# Changing a nanobody against tyrosyl-tRNA synthetase

The starting design was a nanobody modelled against a tyrosyl-tRNA synthetase sequence from Bacilli. Residues are numbered sequentially along each chain, rather than by an antibody scheme.

Target: MMPIRISQALFSGDLKSLSAKELKDGFKDVPQVTLSNDTTNIVEVLIETGISPSKRQAREDVNNGAIYINGERQQDVNYALAPEDKIDGEFTIIRRGKKKYFMVNYQ

Starting nanobody: QVQLVESGGGLVRTGGSLRLSCAASGSINSPLVFKWYRQAPGLQREWIATISSDGDTYYASSVEGRFTGSRENEETVYLYLNNLEPEDTAVYYCEVVLWDDDLYYWGQGTQVTVSS

The two are predicted to dock like this:
């Protein structure tokens, strides 16, 4: 069960108000996906993790504003994930669309 | 319901090759993304490959260049394991994502054992 504070942060998109421990605890039941540390382009990230099924869908989702990285919308298909996109250097939260959250773990 | 069947595991000598397969069956009305994982005794499960709905492939650095994924058709993928080494010994799992439905299914796993 997700605490009200975490649910409100997810609803508002303000994930930065939560600690890494709160995020880990709050997202323990969302899909866990794996990303190579060598993959940084947002489109390739979405496909490698399985968050998007194809390059076309990934590009459309980014262009259409459906992709959020740690609560912040990213619409640049050329965006490269940076070290600051890793919470505590450990994980990244990606949202696709209105409600689909993924915890990205690095390998 | 969707069912996954992995096969192709076995015992092979160092330097050998195997082909694993993963076949999904059932009521499927969604693009499928296939992912391969492996788990050695005492270790965490490791992602090793993703095969997208249109056949693009992505690999973990530990297997890139040695393992090749391919899509036979919309419901069946293969993973070719080449130049196998003892550290590749693990249970290999297939996961399928029914993308439109946000449903995830796992196979039972197939054992790969590489002897020196």
């Amino acid at each position: 069960m997700m605490p009200i504070r975490i649910s409100q942060a997810l609803f508002s998109g303000d994930l930065k108000s939560l600690s890494a421990k709160e995020l880990k605890d709050g997202f323990k039941d969302v899909p866990q996906v794996t990303l190579s540390n060598d993959t940084t382009n947002i489109v390739e990230v979405l496909i490698e993790t399985g968050i998007s099924p194809s390059k076309r869908q990934a590009r459309e989702d980014v262009n259409n504003g459906a992709i959020y990285i740690n609560g912040e919308r990213q619409q640049d298909v050329n965006y490269a994930l940076a070290p600051e996109d890793k919470i505590d250097g450990e994980f990244t939260i990606i949202r696709r669309g209105k409600k689909k959250y993924f915890m990205v773990n690095y390998q | 319901q969707v069912q996954l069947v992995e096969s192709g595991g076995g015992l092979v000598r160092t330097g050998g090759s195997l082909r694993l397969s993963c076949a999904a069956s059932g009521s499927i009305n969604s693009p499928l993304v296939f992912k391969w994982y492996r788990q050695a005794p005492g270790l965490q499960r490791e992602w090793i490959a993703t095969i997208s709905s249109d056949g693009d492939t992505y690999y973990a650095s530990s297997v890139e260049g040695r393992f090749t994924g391919s899509r036979e058709n919309e419901e069946t993928v293969y993973l070719y394991l080449n130049n196998l080494e003892p550290e590749d010994t693990a249970v290999y799992y297939c996961e399928v994502v029914l993308w439109d439905d946000d449903l995830y299914y796992w196979g039972q796993g197939t054992q790969v054992t590489v002897s020196s």

The nanobody lay across target residues E44 to P53, a helix and the loop after it. Its T50 and Y58 met the helix, framework W47 touched target T34, E48 and Q107, and its P31, V33 and S53 surrounded target P53. From CDR3, W99 reached the same loop, while D102 paired with target R96 and K100.

Every structure here was computed, and every effect reflects a rating of the predicted interface rather than a measurement. Each mutant was built from, and compared with, the current lead, initially this design.

## T50Y and Y58H

In CDR2, T50 hydrogen-bonded to the backbone of target E48, while Y58 bonded to E44 and rested against I47 and E48. The mutant was predicted to bind worse, and no reliable placement emerged. Tyrosine may have crowded the helix, or histidine covered it less well.

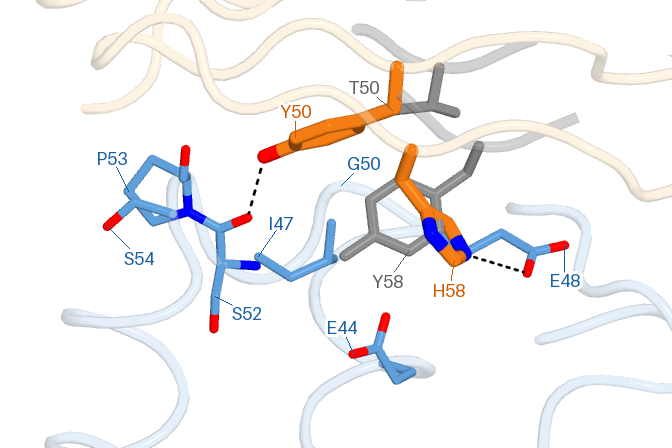
Y58H and T50Y near target E44, I47 and E48, with old side chains gray, new ones orange and target residues blue. In every panel, a dashed line is a polar contact in that particular model; the discussion ignores those that don't recur across predictions.

## S53D and D102N

Binder S53 hydrogen-bonded to the backbone of target P53, and D102 formed salt bridges with target R96 and K100. Predicted binding worsened, with an uncertain pose. A carboxylate beside a backbone carbonyl could be unfavorable, but D102N also removed a charge.

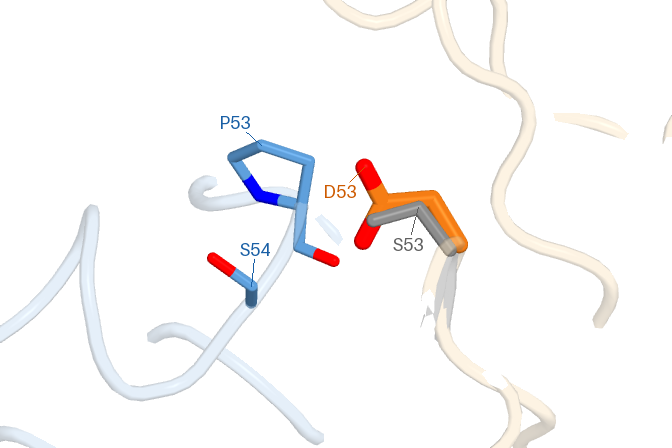
S53D beside target P53 and S54.

## D54E and T57V

In CDR2, D54 grazed target P53, S54 and K55, whereas T57 made no lasting contact. This mutant was predicted to bind better and became the current lead. E54 settled against target S54, and V57 stayed clear. Glutamate's longer reach may have helped, though neither change was tested alone.

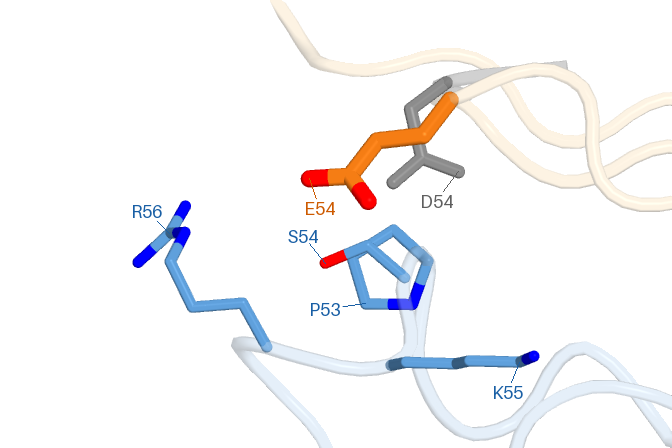
D54E near target P53, S54, K55 and R56.

## S52R and S53P

Binder S52 brushed target I47 and P53, next to the backbone bonds made by S53. The prediction was for far worse binding, without a dependable pose. Arginine may have been too large, and proline lacks both a backbone NH and serine's hydroxyl.

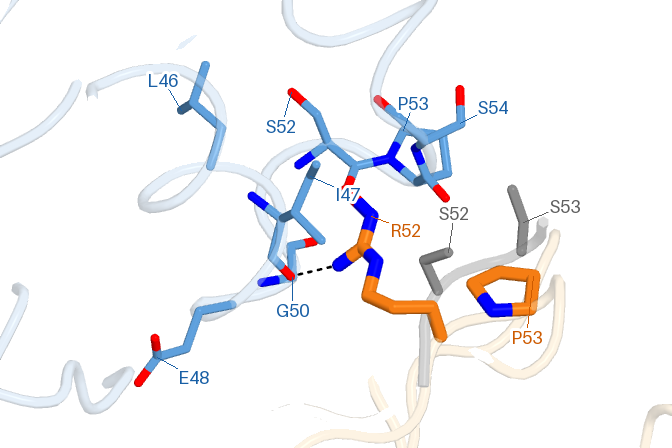
S52R and S53P near target I47, S52 and P53.

## S52R and D102E

Arginine again replaced the lightly engaged S52, while the acid paired with target R96 and K100 was lengthened. The mutant was predicted to bind far worse and could not be placed reliably. Since D102E preserved charge, suspicion fell on the recurring arginine.

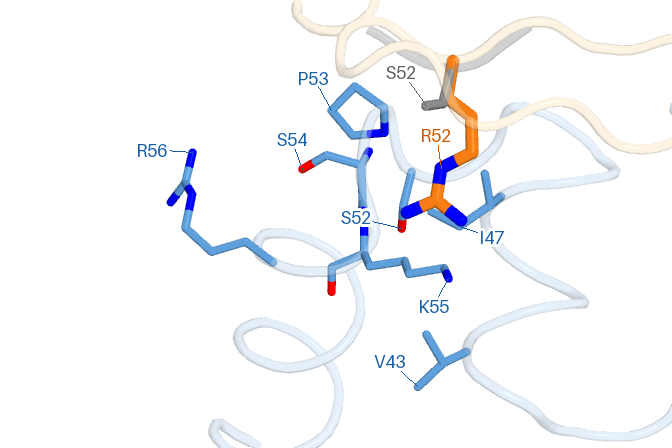
S52R near target I47, P53 and K55, with the mutant laid onto the earlier design's pose.

## S52Q and Y58N

These changes enlarged S52, near target I47 and P53, and removed the Y58 ring from target E44, I47 and E48. Binding was predicted to be far worse, and the pose was unresolved. Crowding at 52 or lost helix coverage could explain this.

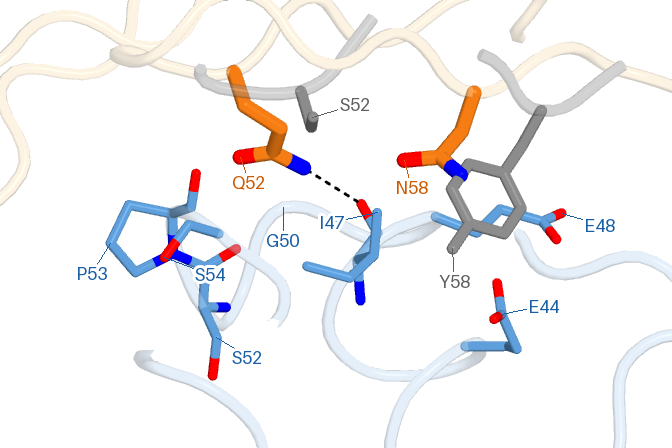
Y58N and S52Q near target E44, I47, E48 and P53.

## V33I and K35H

In CDR1, V33 leaned on target P53 and K35 hydrogen-bonded to the backbone of target T49. Predicted to bind better, this mutant became the current lead. I33 reached target G50 as well as P53, and binder P31 regained contact with P53, while H35 only skimmed the target. Extra nonpolar contact plausibly outweighed the lost bond.

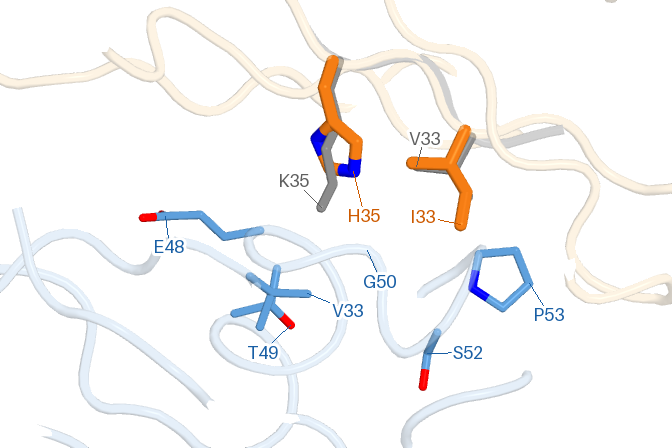
V33I and K35H near target T49, G50 and P53.

## S53I and D56N

S53 bonded to the backbone of target P53, and D56, also in CDR2, lightly touched target K55. Far worse binding was predicted, with no trustworthy pose. Isoleucine may have been too bulky, or neutralizing D56 may have removed an attraction to the lysine.

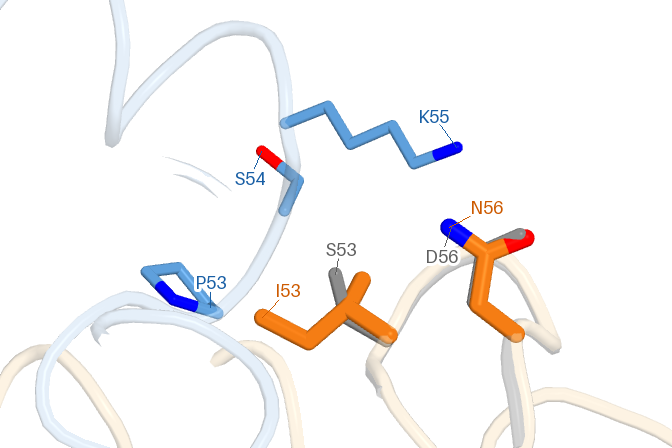
S53I and D56N near target P53, S54 and K55, with the mutant laid onto the earlier design's pose.

## T50A and D56E

T50 bonded to the backbone of target E48, while D56 lay at the edge of target K55. This pair was predicted to bind far worse and gave no settled arrangement. D56E kept its charge, making loss of the threonine hydroxyl the likelier cause.

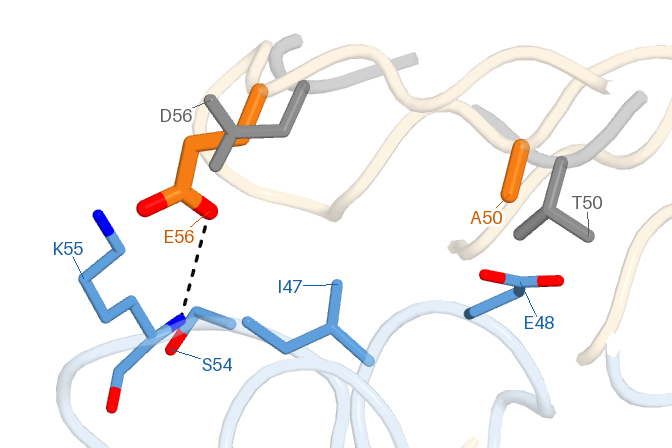
T50A and D56E near target I47, E48 and K55.

## P31W and Y58R

Binder P31 touched target P53, and Y58 covered target E44, I47 and E48. Predicted binding fell sharply, and the placement became uncertain. Replacing a small, rigid proline with tryptophan could have disrupted CDR1, although this pair alone could not assign the cause.

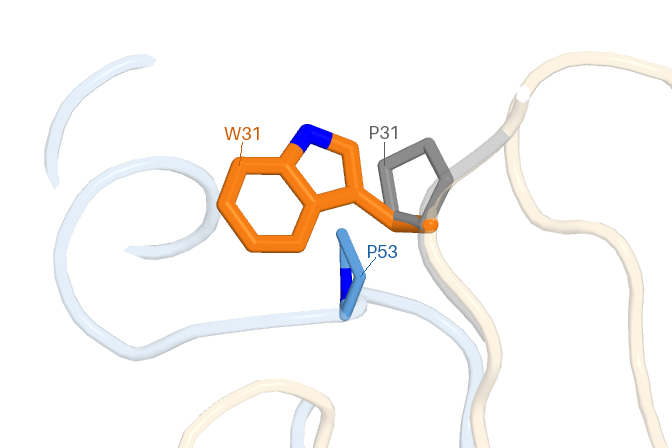
P31W beside target P53, with the mutant laid onto the earlier design's pose.

## H35R and Y58F

H35 skimmed target E48, T49 and G50, while Y58 hydrogen-bonded to target E44. The mutant was predicted to bind far worse. R35 gained bonds to the backbone of E48 and T49, and F58 kept the ring contacts but lost the bond to E44. Leaving that acid without a partner may have mattered, though the contacts did not fully explain so large a drop.

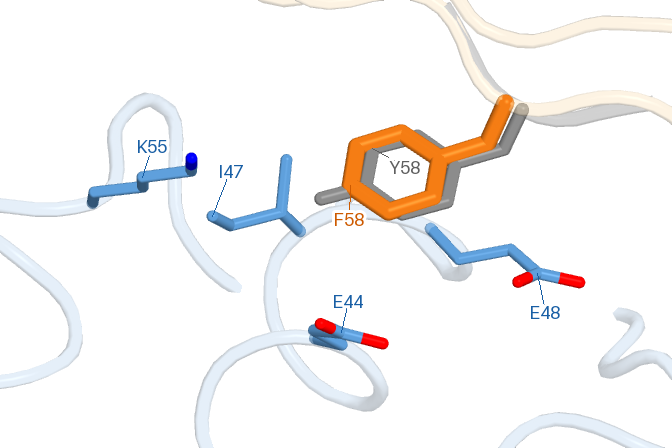
Y58F near target E44, I47 and E48.

## S53V and D102N

These changes removed the S53 hydroxyl beside target P53 and the D102 charge facing target R96 and K100. Predicted binding was about the same, so the current lead stayed. V53 retained the main-chain bond and contact with P53, N102 lost the salt bridges, and binder P31 left P53. Neither hydroxyl nor charge seemed essential, suggesting that S53D had caused the earlier decline alongside D102N, albeit in a different background.

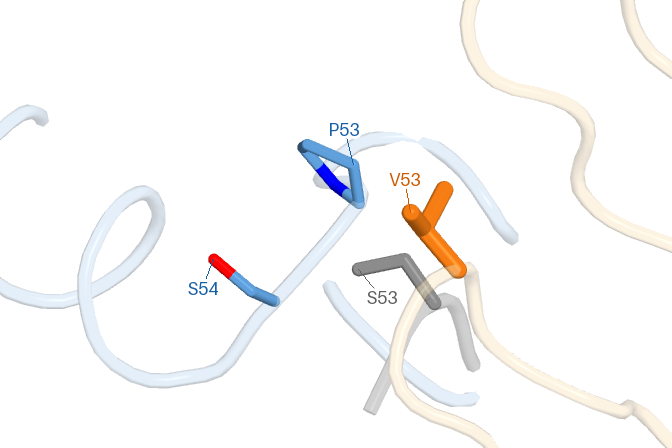
S53V beside target P53 and S54.

## I33L and T50V

I33 lay against target G50 and P53, and T50 bonded to the backbone of target E48. The mutant was predicted to bind far worse, with no convincing pose. Valine resembles threonine in shape but lacks its hydroxyl, again implicating that bond, although leucine's different branching could also have contributed.

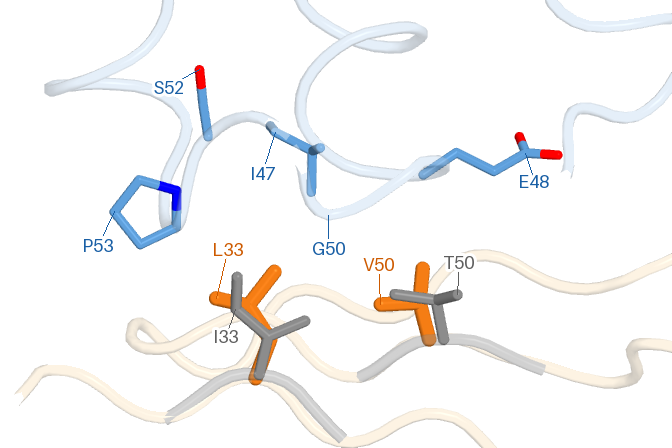
I33L and T50V near target E48, G50 and P53.

## H35K and Y58R

Lysine returned in place of H35, which grazed target E48, T49 and G50, and arginine replaced Y58 over target E44, I47 and E48. This mutant was predicted to bind far better and became the current lead.

K35 recovered its bond to the backbone of target T49. R58 formed salt bridges with E44 and E48 and a hydrogen bond to T39. Binder D56 moved against target K55, while binder P31 lost contact with P53 and W99 with target S52. A long, positive side chain appeared to suit the acidic helix, though H35K may have shared the credit. The result also pointed to P31W as the likely problem in the earlier Y58R mutant.

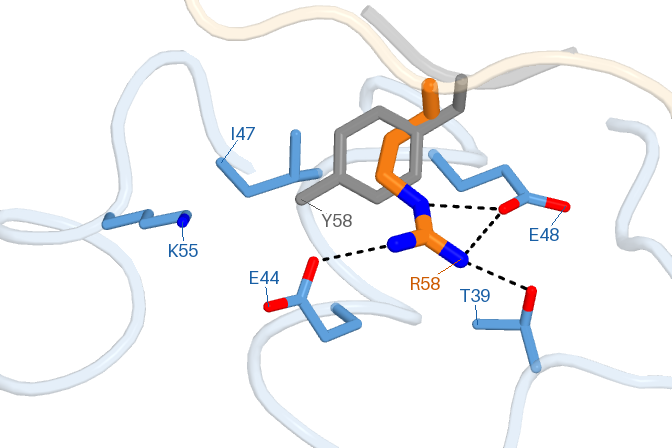
Y58R near target T39, E44 and E48.

## S52D and R58L

S52 lightly touched target I47 and P53, while R58 paired with target E44 and E48. The modelled outcome was far worse binding. L58 still touched the helix but made no polar bonds, D52 bonded to the backbone of target K55, and binder W47 lost its packing against target T34 and Q107. Losing the salt bridges probably outweighed the new contacts.

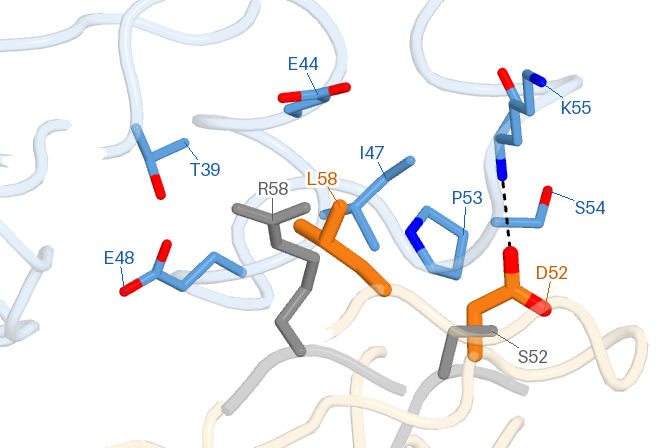
R58L and S52D near target E44, E48, S54 and K55.

## S52D and D102S

S52 again started at the fringe of target I47 and P53, with D102 paired to target R96 and K100. Predicted binding was essentially unchanged, and the current lead was kept. D52 nestled against I47 and P53, S102 hydrogen-bonded to K100, and binder D56 lost contact with target K55. Aspartate thus seemed tolerable at 52, implicating R58L in the preceding decline.

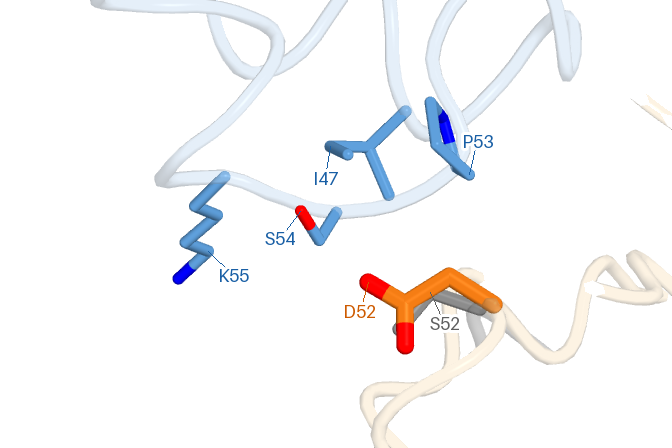
S52D near target I47, P53, S54 and K55.

## The final design

The best design overall came from the H35K and Y58R mutant. It differed from the start by V33I, D54E, T57V and Y58R, had a confidently modelled interface, and was predicted to bind far better.

Final nanobody: QVQLVESGGGLVRTGGSLRLSCAASGSINSPLIFKWYRQAPGLQREWIATISSEGDVRYASSVEGRFTGSRENEETVYLYLNNLEPEDTAVYYCEVVLWDDDLYYWGQGTQVTVSS

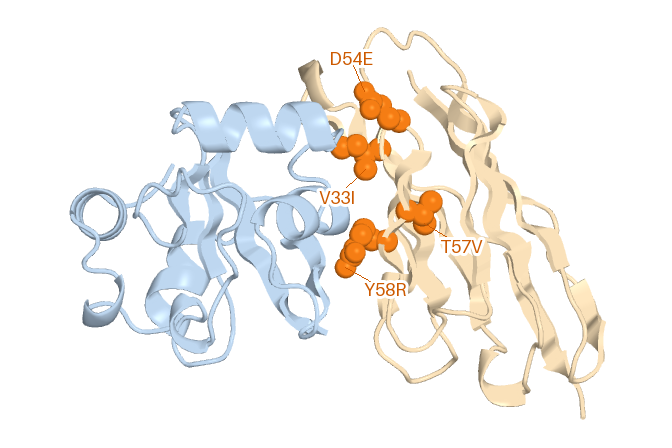
The whole final complex, with the target pale blue, the binder pale orange and side chains that differ from the start as orange spheres.

## What this target wants from a binder

The predictions favored arginine at binder position 58, facing target E44 and E48, together with lysine at 35 and threonine at 50 to bond to the backbone of target T49 and E48. Around target P53, they favored isoleucine at 33 and a compact residue at 53, serine or valine, that preserved the main-chain bond. Glutamate at 54 and valine at 57 helped as a pair. Binder W47 and W99 made broad contacts but were never varied, while the charge at 102 appeared dispensable.

Because changes always came in pairs, the cautions remain inferences. The predictions argued against replacing T50, putting long side chains at 52 or tryptophan at 31, using aspartate, proline or isoleucine at 53, and leaving the target's acidic helix without a long polar partner at 58.